Scientist: This site on a bacterial KTSC domain-containing protein sets a mixed chemical problem. A binder has to cover a cluster of aromatic side chains while also satisfying a loop glutamate, whose charge is costly to take out of water. The binder here is a nanobody.

The target sequence: MKMLIAFGLLFSTPLYADEVDSSIYNCTHKDTSLVRQVMITHQYPGCHVTYIKADETGNKTSKVLWRAQKSTNYCDNKGFDFVEETLQKKYGWVCVDDKNK

The starting nanobody: QVQLVESGGGLVQAGGSLRLSCTASGRTFSRYAMAWFRQAPGKERDRVSAISYSGSSTWYHDSVKGRFTISRDNAKNTVYLQMNSLKPEDTAVYYCAARDSDSDPFGPAKYYWGQGTQVTVSS

How do they meet?

Colleague: The nanobody's CDR3 loop lies against target Tyr51, Phe82, Tyr91 and Trp93, while residues from all three CDRs and the framework surround target Glu56. Numbering is sequential along each chain and follows no antibody scheme. All structures and binding effects here come from computation, not measurement.

Scientist: Call the best design so far the template. Its Arg99, in CDR3, forms a salt bridge with target Glu56, touches target Leu34 and sits near the like charge of target Arg36. What does R99K do?

Colleague: Predicted affinity falls, and the swap is dropped. The mutant has no reliable modelled position, so its contacts are unknown. Lysine keeps the charge, which suggests that arginine's reach or its broad hydrogen-bonding tip matters too.

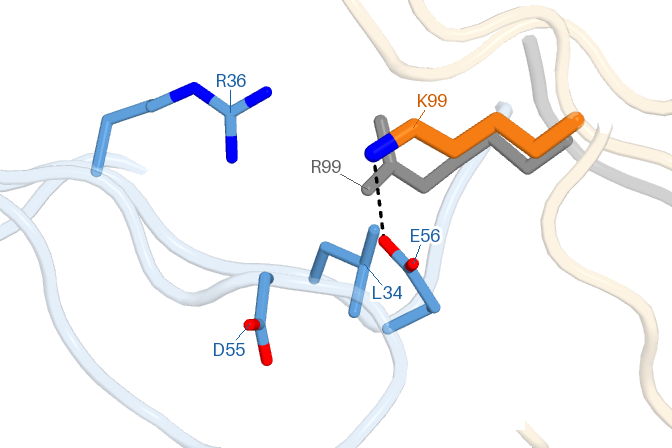
R99K beside target Leu34, Arg36, Asp55 and Glu56, with the old side chain gray, the new one orange and target residues blue. Each close-up shows one of several predicted models, with close polar atoms joined by dashes; the discussion ignores those that don't recur across predictions.

Scientist: In CDR2, Ser57 rests against target Thr57 and hydrogen-bonds to target Asn59. How about S57D?

Colleague: The prediction is essentially unchanged, so serine stays. Aspartate keeps the threonine contact but loses the hydrogen bond, while binder Ala109 settles against target Leu34. Either the bond is worth little or the new contact offsets its loss.

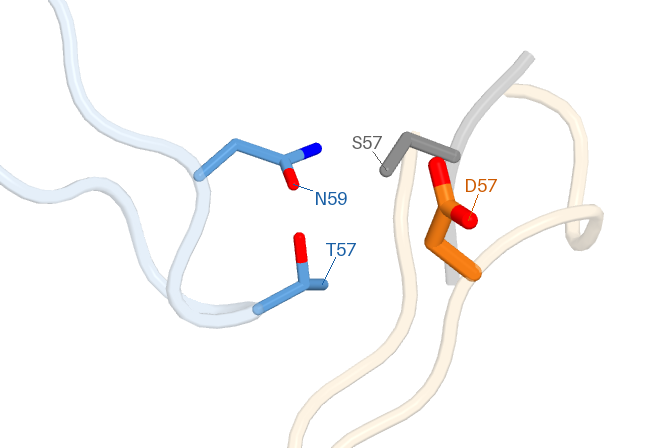
S57D with target Thr57 and Asn59.

Scientist: Phe106 in CDR3 nestles among target Tyr51, Phe82, Thr86 and Tyr91, with a backbone hydrogen bond to target Trp93. What happens with F106L?

Colleague: That mutant is expected to be a weaker binder, and it cannot be placed with confidence. Leucine is still hydrophobic, but it probably fills this aromatic pocket less well than a large, flat ring.

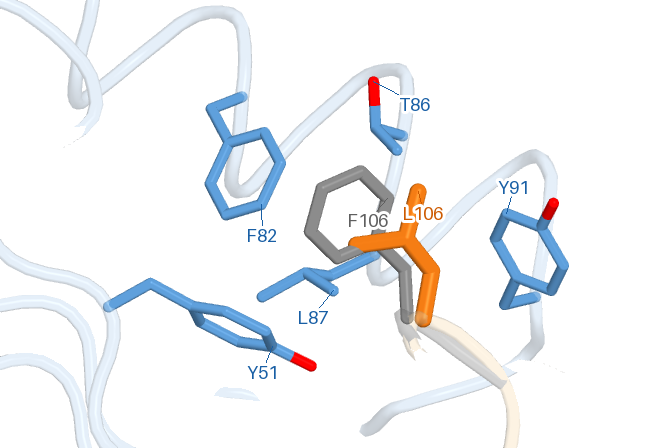
F106L among target Tyr51, Phe82, Thr86, Leu87 and Tyr91.

Scientist: Ala50 in CDR2 lies against target Glu56. And A50E?

Colleague: It is computed to be unfavorable. No dependable arrangement emerges, but a longer, negative side chain would plausibly both crowd and repel the target's glutamate.

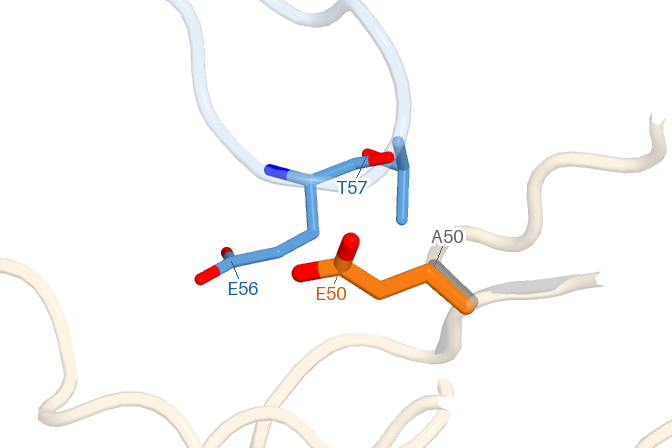
A50E laid onto the earlier design's pose, beside target Glu56 and Thr57.

Scientist: Asp104 in CDR3 touches target Tyr91 and hydrogen-bonds to it. What if D104R reverses its charge?

Colleague: The mutant comes out behind in the prediction, with its placement uncertain. Arginine's bulk or charge may sit poorly in a site that includes target Arg36 and Lys53.

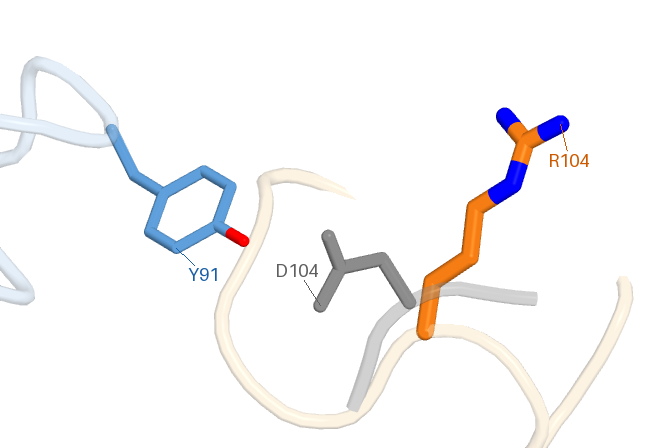
D104R next to target Tyr91.

Scientist: Further along that loop, Pro108 leans on target His29 and Tyr91. How does P108T fare?

Colleague: Predicted affinity falls sharply, so the starting design remains the template. There is no trustworthy pose to inspect. Proline restricts the backbone and offers a compact nonpolar ring, and threonine probably replaces neither feature.

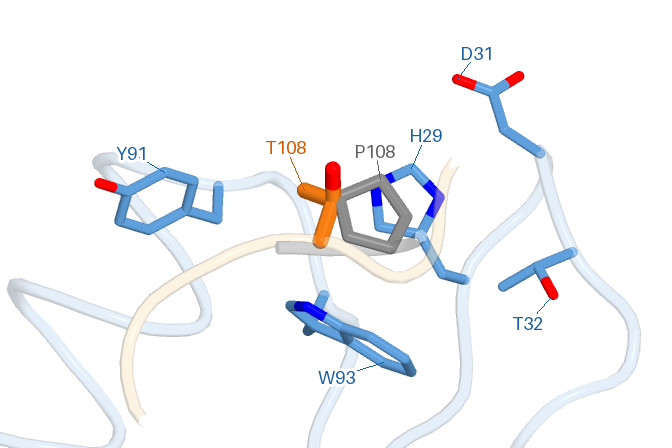
P108T with target His29, Asp31, Thr32, Tyr91 and Trp93.

Scientist: Its neighbour Ala109 only grazes target Thr32. What about A109P?

Colleague: This swap is predicted to improve binding, and it joins the template. Pro109 sits against target Thr32 and Leu34. Binder Tyr111 gains a hydrogen bond to target Glu56, while binder Arg99 gives up its contact with that leucine. The ring likely adds nonpolar contact and steadies CDR3.

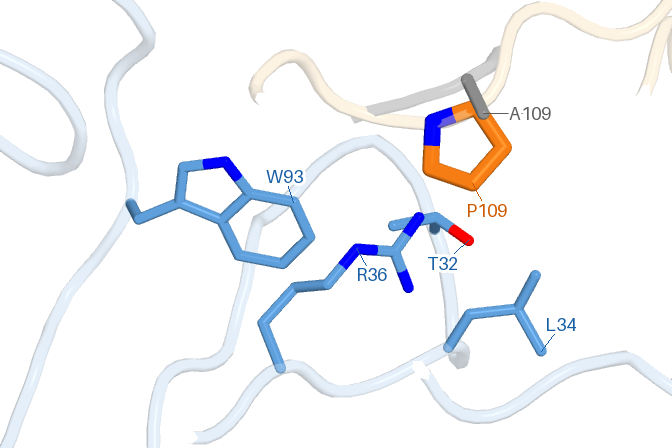
A109P with target Thr32, Leu34, Arg36 and Trp93.

Scientist: Met34 in CDR1 and Tyr53 in CDR2 make no lasting contact with the target. What do M34V and Y53G do together?

Colleague: The pair comes out ahead in the prediction, and both are carried forward. Neither new residue engages the target steadily, but framework Arg47 gains a hydrogen bond to target Ser33, and binder Pro108 now reaches target Trp93. Smaller side chains may let the nanobody settle differently, though neither swap can be credited alone.

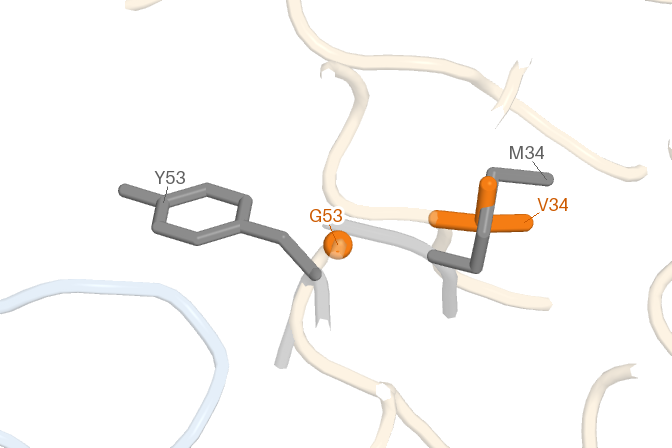
M34V and Y53G, with no target residue close enough to draw.

Scientist: Gly107 in CDR3 lightly brushes target Arg36, Tyr91 and Trp93. Suppose G107I gives it a side chain?

Colleague: That is computed to be strongly unfavorable, so glycine stays. Isoleucine meets target Tyr91, while binder Asp104 loses its packing there. Binder Pro105 picks up target Lys53, and binder Pro109 picks up target Arg36 and Trp93. Those added contacts do not explain the loss; a branched residue may strain a turn that glycine adopts easily.

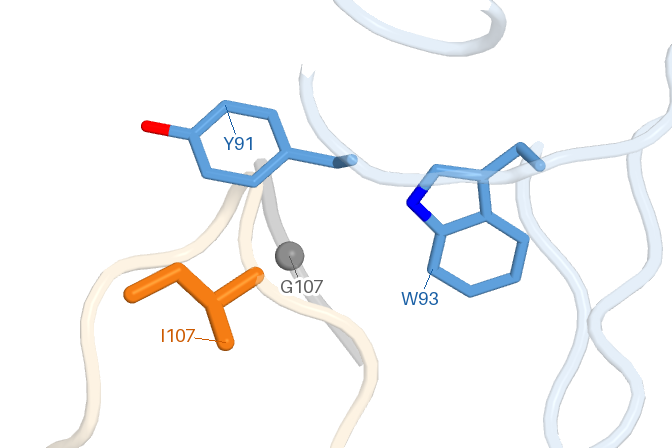
G107I beside target Tyr91 and Trp93.

Scientist: Take S57A with R99Y. Binder Ser57 still contacts target Thr57 and Asn59, and binder Arg99 holds its salt bridge to target Glu56. What follows?

Colleague: The combination is predicted to impair binding and is not kept. Tyrosine touches target Glu56 and hydrogen-bonds to target Arg36, but the salt bridge is gone. Alanine retains only the threonine contact, and binder Arg47 no longer packs against the glutamate. Losing the charge pair is a plausible cause, although the swaps are not separated here.

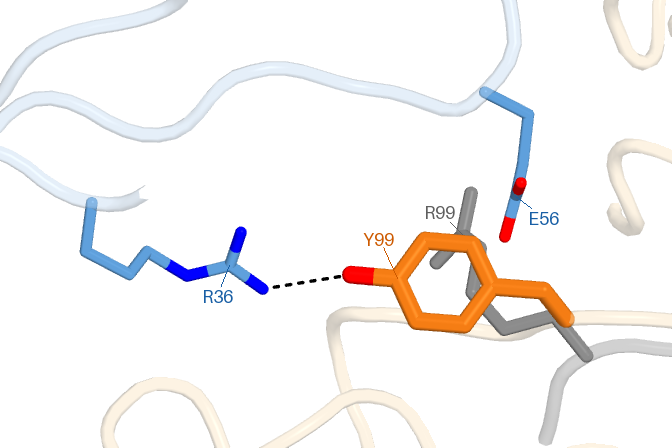
R99Y with target Arg36 and Glu56.

Scientist: Ser54 in CDR2 has no consistent target partner, and Pro105 in CDR3 makes a backbone hydrogen bond to target Tyr51. How about S54D plus P105D?

Colleague: Predicted affinity holds about level, and the template stays. Asp105 only skims target Tyr51 and Lys53, and Asp54 finds no steady partner. Binder Asp104 loses its hold on target Tyr91, and binder Arg47 its bond to target Ser33. These contacts may be dispensable, or offset by something the contacts do not reveal.

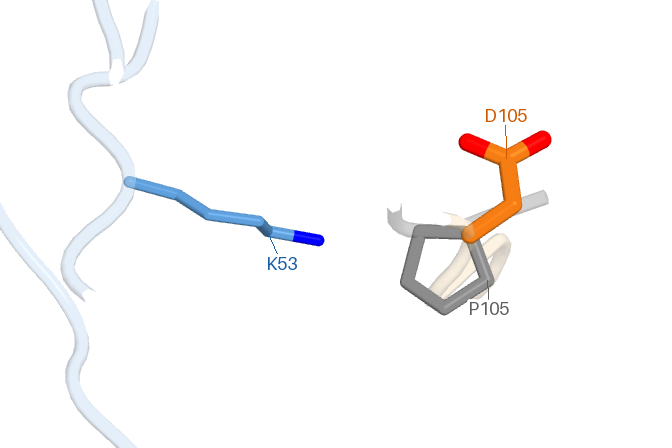
P105D near target Lys53.

Scientist: In the present template, Ala33 of CDR1 makes only glancing contact with target Glu56. What does A33I bring?

Colleague: Predicted affinity rises, and this mutant becomes the template. Isoleucine presses against both Asp55 and Glu56 of the target. It probably fills spare room along their carbon atoms, since even acidic residues offer some nonpolar surface.

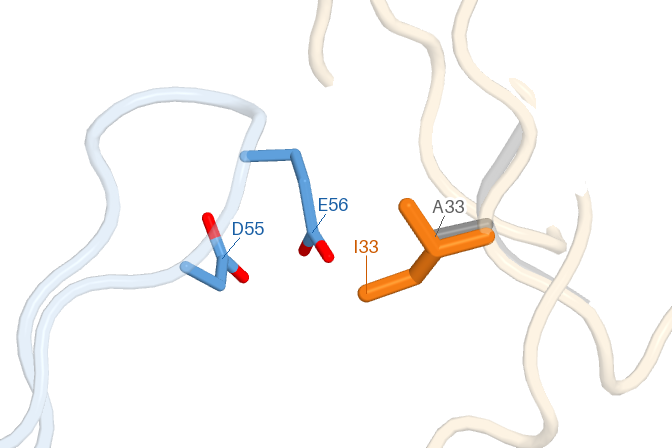
A33I against target Asp55 and Glu56.

Scientist: Now pair S54D with P105V. Binder Ser54 is still unengaged, and binder Pro105 still bonds to target Tyr51. Where does that land?

Colleague: About even in the prediction, so neither swap is adopted. Valine preserves the backbone hydrogen bond, and aspartate makes no stable contact. A bond made through the main chain need not depend on a particular side chain.

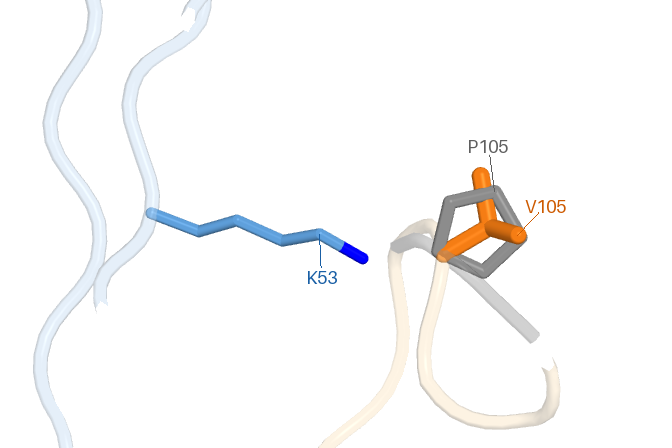
P105V near target Lys53.

Scientist: And S54D alone, at that unengaged CDR2 position?

Colleague: It is computed to be roughly neutral, and serine remains. The aspartate again has no regular partner and presumably faces water. That suggests it is not masking a large effect of the swaps at binder position 105.

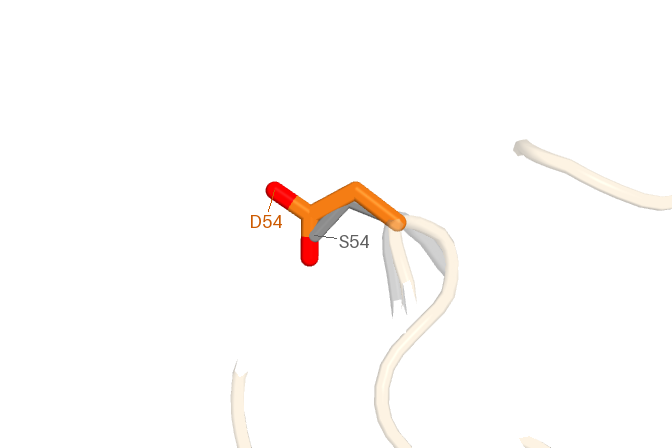
S54D, with no target residue near enough to show.

Scientist: Binder Phe106 occupies the aromatic pocket, and binder Pro108 touches target His29, Tyr91 and Trp93. What about F106L together with P108L?

Colleague: This mutant comes out far behind in the prediction and is set aside. Leu106 keeps the aromatic contacts and backbone bond but loses target Thr86. Leu108 meets target His29, Asp31 and Thr32, leaving Tyr91 and Trp93. Binder Pro105 loses its bond to target Tyr51, and binder Pro109 its contact with target Thr32, while binder Asp104 gains a salt bridge and backbone bond to target Lys53. The loop seems to rearrange into a poorer fit, though each swap's share is unclear.

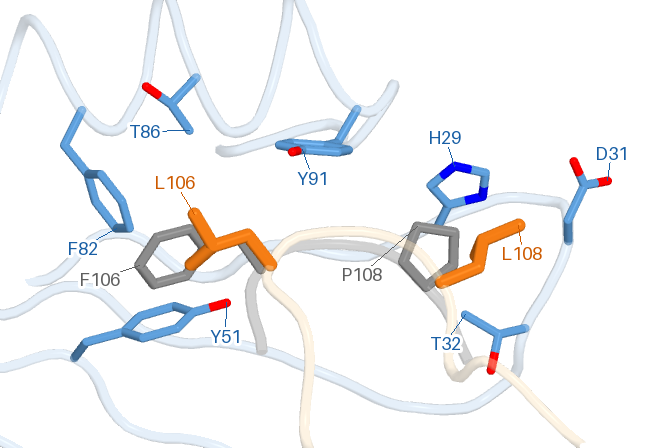
F106L and P108L among target His29, Asp31, Thr32, Tyr51, Phe82, Thr86 and Tyr91.

Scientist: What if P108G simply removes the ring that lies on target His29, Tyr91 and Trp93?

Colleague: The result is expected to be a much weaker binder. Glycine scarcely reaches target Arg36 and Trp93. Binder Asp104 gains a salt bridge to target Arg36 and a backbone bond to target Lys53, but binder Arg47 and Ser57 lose their hydrogen bonds to target Ser33 and Asn59, and binder Arg99 stops packing against target Glu56. Together with the threonine and leucine mutants, this suggests that proline's shape and stiffness help position the wider interface.

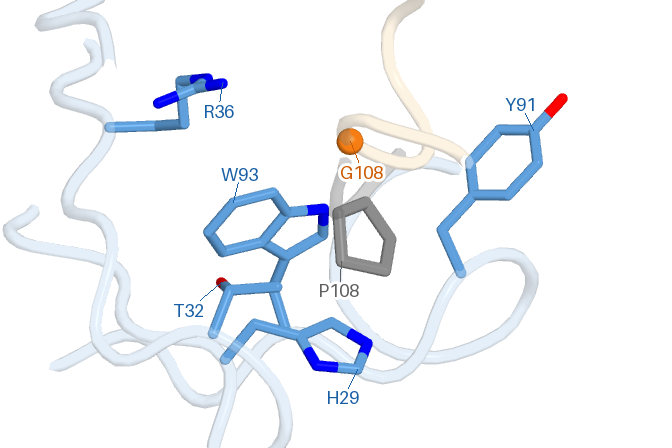
P108G with target His29, Thr32, Arg36, Tyr91 and Trp93.

Scientist: Which design is best overall?

Colleague: The template carrying A33I, M34V, Y53G and A109P. It comes out far ahead of the start in the prediction, and its interface is modelled with confidence.

Its sequence: QVQLVESGGGLVQAGGSLRLSCTASGRTFSRYIVAWFRQAPGKERDRVSAISGSGSSTWYHDSVKGRFTISRDNAKNTVYLQMNSLKPEDTAVYYCAARDSDSDPFGPPKYYWGQGTQVTVSS

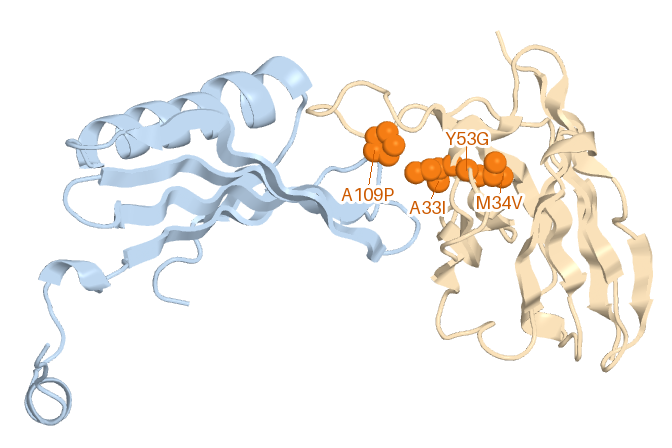
The whole final complex, with the target pale blue, the binder pale orange and side chains that differ from the start as orange spheres.

Scientist: So what does this target want from a binder?

Colleague: At the aromatic patch, the predictions favor a precisely shaped CDR3: an aromatic ring at 106, glycine at 107, whose backbone bonds to target Arg36 in the final model, and prolines at 108 and 109.

Around target Glu56, they favor binder Arg99 for the salt bridge, a small residue at 50 and a larger nonpolar one at 33, with binder Arg47 and Tyr111 supplying hydrogen bonds. Binder Val34 and Gly53 are favored as a pair, while positions 54, 57 and 105 tolerate some change.

They argue against replacing the binder's Phe106 or Pro108, adding bulk at 107, putting glutamate at 50 or arginine at 104, and treating lysine as a substitute for Arg99. Extra contacts appear to be worth little when they cost CDR3 its shape.